Q: The target is a Streptomyces transferase: MTTLARPTAPLRADCIADTAGGLTFDVTVDARGGAAHLVLRRREGHQEVFLPLTPGTGGRLRAALPSSVLLPEGCWDAYARVADDEWRLMPGVMDLRAADGRVPYETRHGNLSLRCGPAG

The starting nanobody, numbered sequentially along its chain, is: EVQLVESGGGVVQPGRSLRLSCAASGFTISDYSIHWVRQAPGKGLEWIGNIILGVIKVINPSLKSLVTISRDDSTNTLYLQMNSLRAEDTAIYYCARGLGSMAGSIGDIDYWGKGTLVTVSS

Computed backbone of the complex, before any changes:
Amino acid sequence: MTTLARPTAPLRADCIADTAGGLTFDVTVDARGGAAHLVLRRREGHQEVFLPLTPGTGGRLRAALPSSVLLPEGCWDAYARVADDEWRLMPGVMDLRAADGRVPYETRHGNLSLRCGPAG
Amino acid sequence: EVQLVESGGGVVQPGRSLRLSCAASGFTISDYSIHWVRQAPGKGLEWIGNIILGVIKVINPSLKSLVTISRDDSTNTLYLQMNSLRAEDTAIYYCARGLGSMAGSIGDIDYWGKGTLVTVSS
């Protein structure tokens, strides 16, 4: 019950503030085997938030974090999950014009994470 | 009137799976945060997870390999799928409506279901 070899190229997610003040994530990932999610995993406490990845434009999948959904304070690491496979996401384009208390950033290891601060 | 009705509990052997239901009435699930919570005999409440806006799921990390939360799009019903059940999963399982939209927080609960008992016994 072991997944065999997969592409070694890093997966990137573009992260853009949407017109409603939430965040959208666009990921190119092959979802041939099951439901796809963008998973935010809290670094402290390891809570996981599952955002469904649905077809978007240009053959990419899109997940949304609406501005009305609050995340506890802390750093949240971003992953793509398809069935039982999971990949740590790297940032693509980041557009932070209207980020609302949760700010995408690139970690020291080149990975995509989200910093959520106190209300504000 | 707001109601939450859990069902699907019962006696189940260890290693088996069980799906619990939470039927909501008097409100629209997607307008609230709905939580699954359990209480083992002699223990306090343990938060299992919640669903926000009907689509965003948050699972207690200590239970993430054991449970899945899902929803029927055509009904006002949530499900808790539990797999590989162990005796320690014996508990009363509740669904509860929260006023907040904070991921991973049980926040302010304004309505509780009556609960459904799950007994895992060989």
């Amino acid at each position: 019950m072991t997944t065999l070899a997969r592409p070694t190229a890093p997966l990137r997610a573009d992260c853009i503030a949407d017109t409603a003040g939430g965040l959208t994530f666009d990921v190119t990932v092959d979802a041939r085997g099951g439901a796809a999610h963008l998973v935010l995993r809290r670094r402290e406490g390891h809570q996981e938030v599952f955002l469904p990845l649905t077809p978007g434009t240009g053959g990419r999948l899109r997940a949304a974090l609406p501005s009305s959904v609050l995340l506890p304070e802390g750093c949240w690491d971003a992953y793509a999950r398809v069935a039982d496979d999971e990949w740590r996401l790297m940032p693509g384009v980041m557009d932070l014009r209207a980020a609302d208390g949760r700010v995408p950033y690139e970690t020291r290891h080149g990975n995509l994470s989200l910093r959520c601060g106190p209300a504000g | 009137e707001v109601q939450l009705v859990e069902s699907g509990g019962g006696v189940v052997q260890p290693g088996r799976s069980l799906r619990l239901s939470c039927a909501a009435s008097g409100f629209t699930i997607s307008d609230y945060s709905i939580h699954w919570v359990r209480q083992a005999p002699g223990k306090g409440l343990e938060w299992i997870g919640n669903i926000i806006l009907g689509v965003i799921k948050v699972i207690n990390p200590s239970l993430k390999s054991l449970v899945t939360i899902s929803r029927d799009d055509s009904t006002n019903t949530l499900y808790l799928q539990m797999n590989s059940l162990r005796a320690e999963d014996t508990a009363i399982y509740y669904c509860a409506r929260g006023l907040g939209s904070m991921a991973g927080s049980i926040g302010d609960i304004d309505y509780w279901g009556k609960g459904t008992l799950v007994t895992v016994s060989s």

A: Every structure and outcome described here is computed, not measured.

Q: The first trial changes the binder's isoleucine 56 to proline and valine 58 to alanine. What happens?

A: In CDR2, Ile56 rests against target Leu51, Pro66 and Val69, and Val58 against Val49. The pair is predicted to be deleterious, with no reliable binding pose. Proline may distort the backbone, while alanine offers less hydrophobic surface.

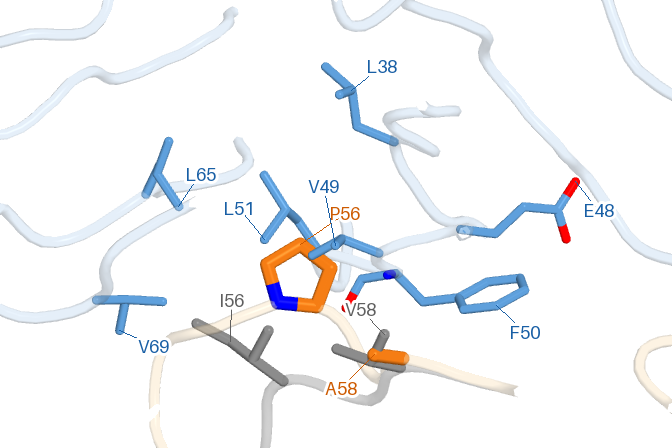
Isoleucine 56 to proline and valine 58 to alanine, overlaid on the parent pose, with old side chains gray, new ones orange and target residues, including Val49 and Leu51, blue. These views use one predicted model apiece and draw its polar contacts as dashes; the discussion ignores those that don't recur across predictions.

Q: What about isoleucine 56 to valine with glycine 104 to leucine?

A: Ile56 has those same hydrophobic partners, and Gly104, in CDR3, grazes target Gln47. The variant comes out behind in the prediction. Its placement is uncertain, so contacts cannot show which mutation is responsible.

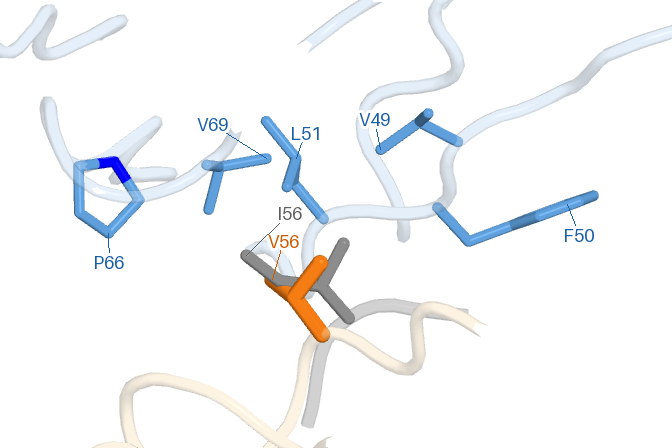
Isoleucine 56 to valine near target Leu51, Pro66 and Val69.

Q: And lysine 57 to methionine with valine 58 to histidine?

A: Lys57 lies against target Phe50, their backbones hydrogen-bonded, while Val58 meets Val49. This is expected to hurt, and no dependable pose emerges. Histidine's ring may fit poorly beside the target strand.

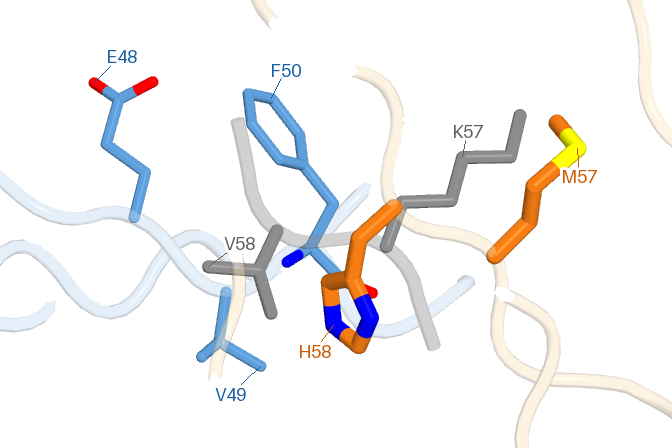
Lysine 57 to methionine and valine 58 to histidine beside target Glu48, Val49 and Phe50.

Q: Suppose the mutations are lysine 57 to tryptophan and valine 58 to lysine?

A: These again replace the partners of target Phe50 and Val49. The variant is predicted to bind worse and cannot be placed confidently. A long, charged side chain may be a poor neighbor for Val49, though tryptophan could also contribute.

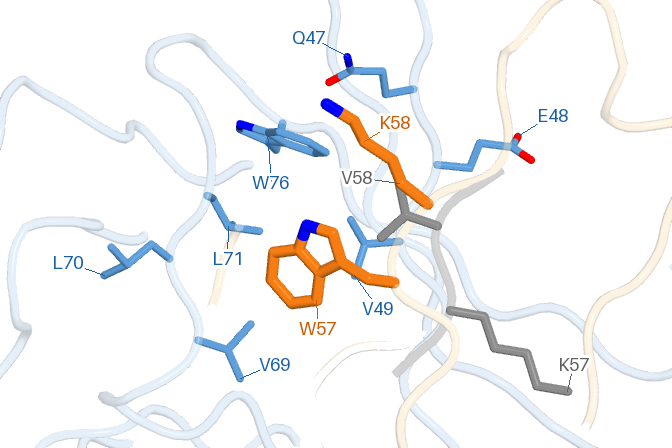
Lysine 57 to tryptophan and valine 58 to lysine, overlaid on the parent pose, with target Glu48, Val49 and Leu71.

Q: How do isoleucine 56 to tryptophan, valine 58 to tyrosine and methionine 102 to leucine fare?

A: Ile56 and Val58 cover the target patch around Leu51 and Val49, while Met102 in CDR3 touches Leu70, Leu71 and Pro72. The combination is predicted to be damaging. Its pose is unresolved, but two large rings could crowd the patch.

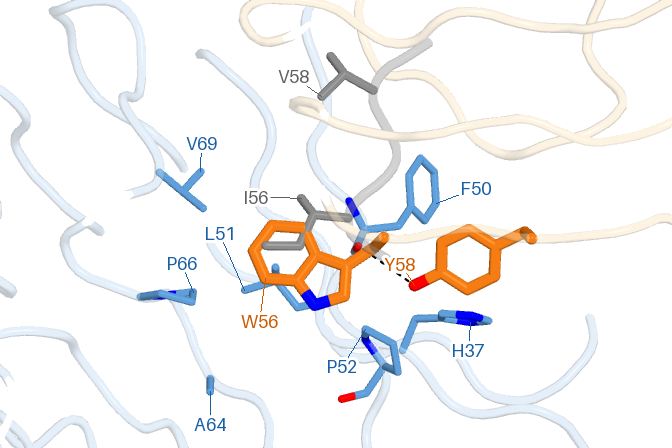
Isoleucine 56 to tryptophan and valine 58 to tyrosine near target Phe50, Leu51 and Val69.

Q: What of isoleucine 56 to methionine with isoleucine 59 to leucine?

A: Ile56 sits by target Leu51, Pro66 and Val69, and Ile59 by Phe50. This comes out behind in the prediction, without a trustworthy pose. Both replacements are hydrophobic, which suggests that shape matters too.

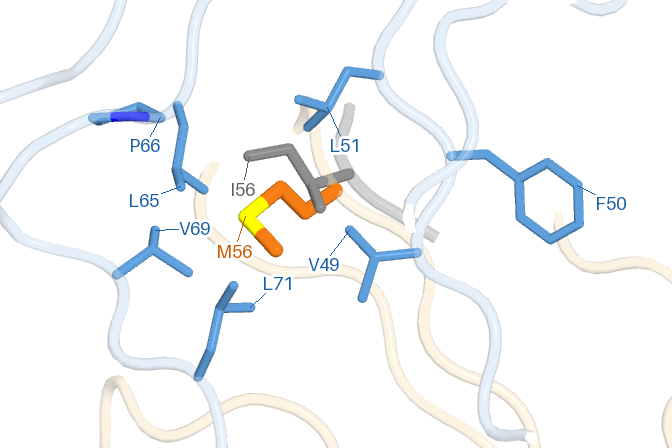
Isoleucine 56 to methionine among target Leu51, Pro66 and Val69.

Q: Next come isoleucine 56 to valine, valine 58 to threonine and serine 101 to lysine. What follows?

A: The first two contact the target's hydrophobic patch, while Ser101 in CDR3 hydrogen-bonds to the backbones of target Ser68 and Leu70. The set is predicted to be beneficial and becomes the parent sequence.

Val56 keeps target Leu51 and Val69, but both it and binder Leu53 lose Pro66. Thr58 only brushes Glu48 and Val49. Lys101 retains the Leu70 backbone bond and trades the Ser68 bond for packing. Since CDR2 contact thins, the longer side chain at 101 may supply the gain, though it is not tested alone.

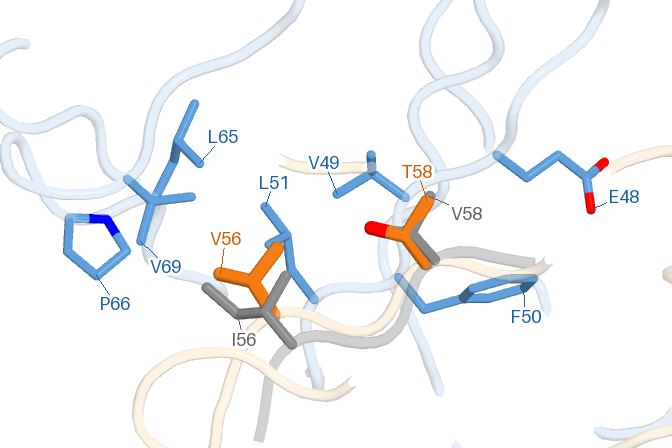
Isoleucine 56 to valine and valine 58 to threonine near target Val49, Leu51 and Val69.

Q: From that parent, what do lysine 57 to phenylalanine and methionine 102 to phenylalanine do?

A: Lys57 pairs with target Phe50, and Met102 lies along Leu70, Leu71 and Pro72. The variant is predicted to bind far worse, with no convincing pose. A rigid ring at 102 may not fit where flexible methionine does.

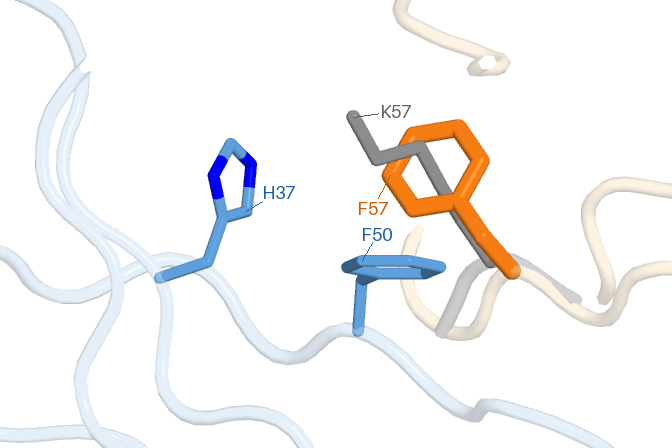
Lysine 57 to phenylalanine beside target His37 and Phe50.

Q: And lysine 57 to phenylalanine with threonine 58 to serine?

A: Lys57 has its Phe50 contacts, and Thr58 lightly touches target Glu48 and Val49. This is predicted to be neutral, so the parent sequence stays. Those contacts persist, although binder Val55 loses target Pro52. Phe57 can apparently be accommodated, which points toward Phe102 as the previous trial's problem.

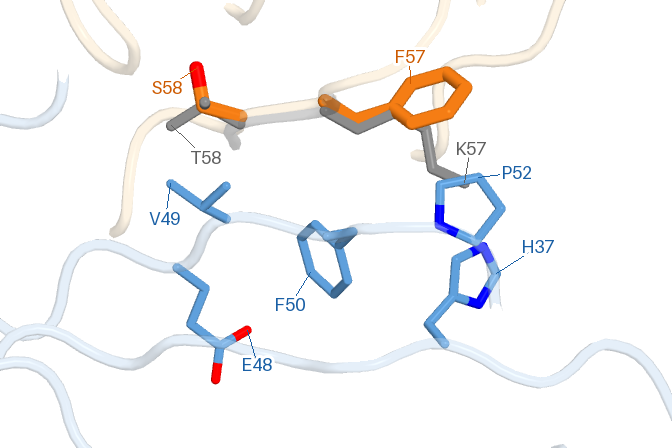
Lysine 57 to phenylalanine and threonine 58 to serine along target Glu48, Val49 and Phe50.

Q: What happens with valine 56 to isoleucine and lysine 101 to leucine?

A: Val56 touches target Leu51 and Val69, while Lys101 meets Ser68 and bonds to Leu70. The pair comes out ahead in the prediction and is carried forward.

Leu101 keeps both interactions and adds target Val69, whereas Ile56 contacts only Leu51. Binder Thr58 settles against Val49, and Met102 loses target Leu71. Leucine plausibly suits the nonpolar Val69 better than lysine does, but either mutation could contribute.

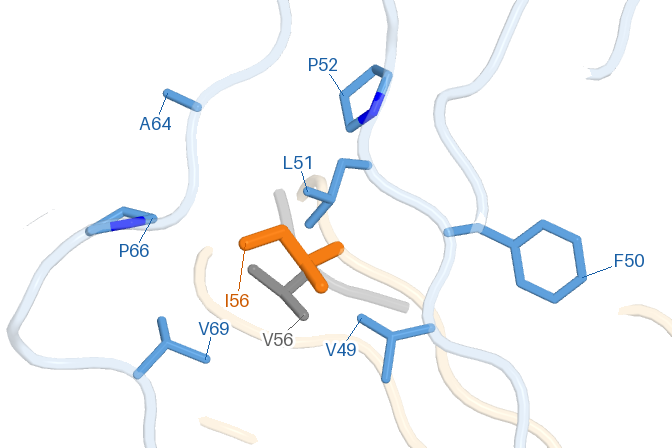
Valine 56 to isoleucine near target Leu51, Pro66 and Val69.

Q: How about lysine 57 to leucine with glycine 104 to histidine?

A: Lys57 still pairs with target Phe50, and Gly104 scarcely reaches Gln47. This is predicted to be advantageous and becomes the parent sequence.

Leu57 keeps only the backbone bond. His104 lies against target Gln47 and Glu48 and hydrogen-bonds to the Glu48 backbone. Binder Ala103 gains target Leu71, and framework Lys64 is no longer near the like-charged target Arg41. Histidine probably helps by filling space that glycine leaves empty, though Leu57 may share the credit.

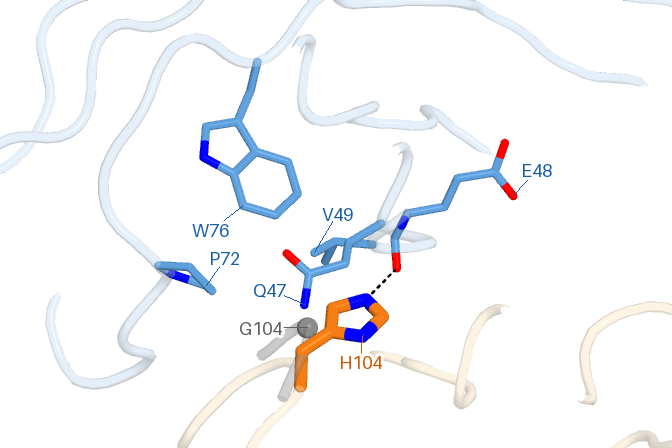
Glycine 104 to histidine beside target Gln47, Glu48 and Val49.

Q: What comes of valine 55 to isoleucine, isoleucine 56 to phenylalanine and leucine 57 to isoleucine?

A: These CDR2 residues meet target Pro52, Leu51 and the Phe50 backbone, respectively. The set is predicted to be strongly deleterious, leaving no reliable pose. Crowding by a ring at 56 is one possible cause.

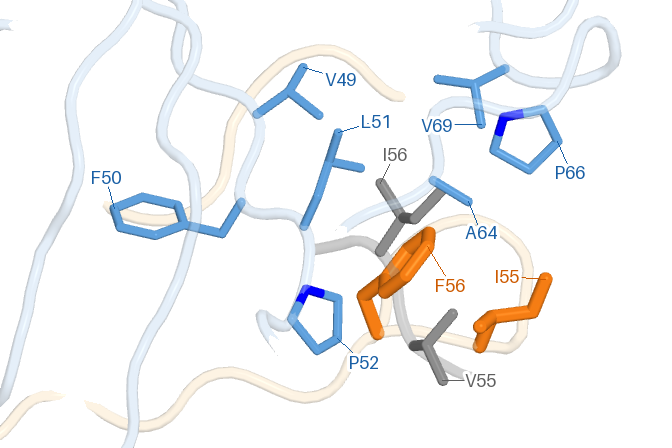
Valine 55 to isoleucine and isoleucine 56 to phenylalanine near target Leu51 and Pro52.

Q: And valine 55 to tyrosine with isoleucine 56 to histidine?

A: Val55 rests on target Pro52, and Ile56 on Leu51. The mutations are expected to hurt greatly. The binder's position is uncertain, but the result fits a preference for compact aliphatic side chains here.

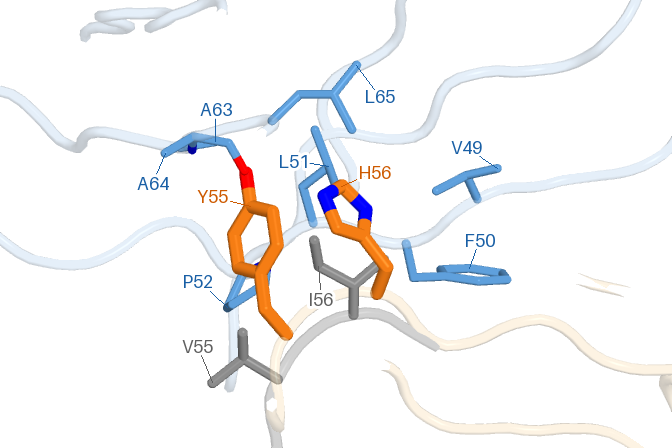
Valine 55 to tyrosine and isoleucine 56 to histidine, overlaid on the parent pose, near target Leu51 and Pro52.

Q: What about leucine 57 to isoleucine with histidine 104 to aspartate?

A: Leu57 bonds to the target's Phe50 backbone, and His104 engages Gln47 and Glu48. The variant comes out far behind in the prediction.

Ile57 keeps its bond and adds packing against Phe50. Asp104 touches target Gln47 and Pro72 but loses Glu48, and binder Lys64 again approaches target Arg41. The lost hydrogen bond and a negative charge near Glu48 are plausible causes.

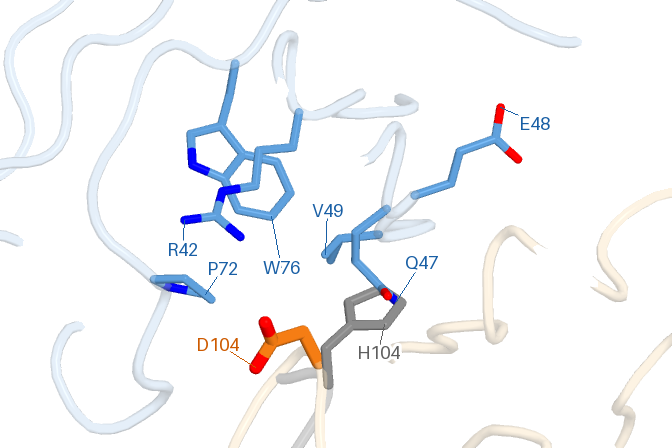
Histidine 104 to aspartate near target Gln47, Glu48 and Pro72.

Q: How do isoleucine 59 to tyrosine and histidine 104 to glycine fare?

A: In this parent, Ile59 has no steady target partner, while His104 holds Gln47 and Glu48. The variant is predicted to bind worse.

Tyr59 gains a backbone bond to target Glu48 and contact with Phe50, but Gly104 merely skims Gln47. Binder Ala103 loses Leu71, and Lys64 nears Arg41. The gains at 59 seemingly cannot make up for removing histidine.

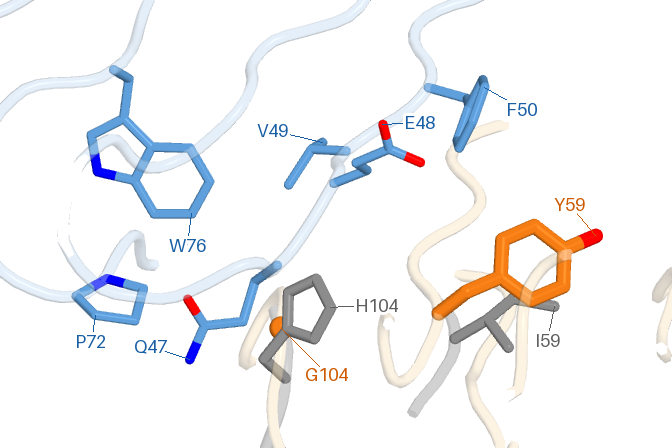
Isoleucine 59 to tyrosine and histidine 104 to glycine by target Gln47, Glu48 and Phe50.

Q: And leucine 99 to arginine, histidine 104 to glycine and serine 105 to isoleucine?

A: Of these CDR3 residues, only His104 consistently touches the target, at Gln47 and Glu48. The combination is predicted to be damaging.

Arg99 finds no steady partner, and Gly104 just grazes target Gln47 and Val49. Binder Ile105 and Met102 gain Pro72, Ala103 swaps Leu71 for Val49, and Lys64 sits near Arg41. Again, added packing appears not to replace histidine's interactions.

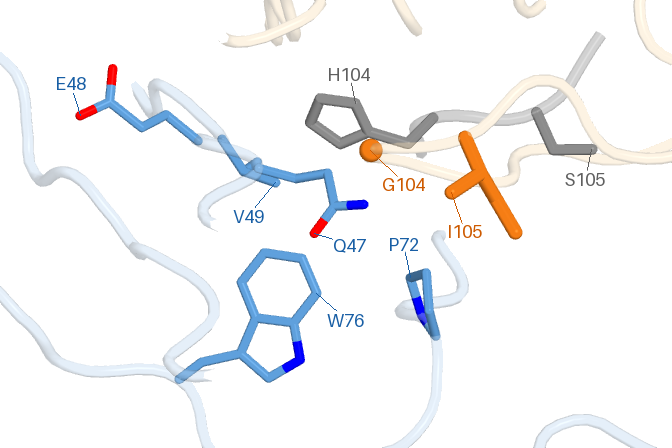
Histidine 104 to glycine and serine 105 to isoleucine near target Gln47, Val49 and Pro72.

Q: Which design ranks best overall?

A: The parent sequence from the eleventh trial: EVQLVESGGGVVQPGRSLRLSCAASGFTISDYSIHWVRQAPGKGLEWIGNIILGVILTINPSLKSLVTISRDDSTNTLYLQMNSLRAEDTAIYYCARGLGLMAHSIGDIDYWGKGTLVTVSS

It carries lysine 57 to leucine, valine 58 to threonine, serine 101 to leucine and glycine 104 to histidine. It is predicted to bind far better than the start, with a confidently modelled interface.

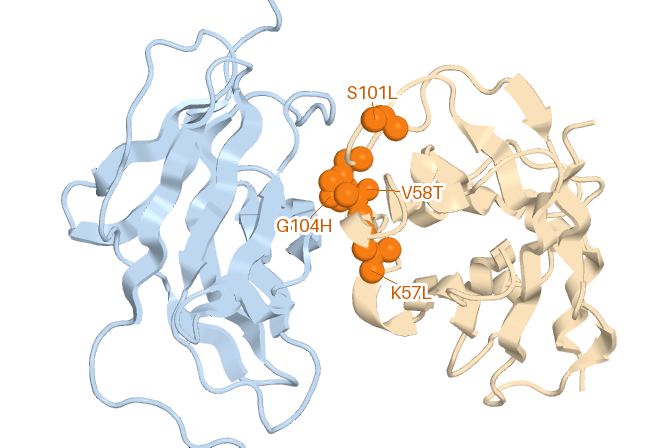
The final complex, with the target pale blue, the binder pale orange and side chains that differ from the start as orange spheres.

Q: What does this target want from a binder?

A: The predictions favor backbone hydrogen bonds surrounded by modest hydrophobic packing. Binder position 57 bonds to target Phe50 and accepts varied side chains, while 101 and 103 bond to Leu70. In CDR2, they favor compact aliphatic residues at 52, 55 and 56, against target Val69, Pro52 and Leu51, and a small residue such as threonine or serine at 58. In CDR3, they favor leucine at 101, methionine at 102 and histidine at 104. Framework Pro61 touches target Gln47, and Lys64 forms a salt bridge with Glu48, although it lies near the target's positive Arg81.

They disfavor rings at 56 or 102, bulky residues at 58, and glycine or aspartate in place of His104. Because every trial combines mutations, these preferences for single positions remain inferences.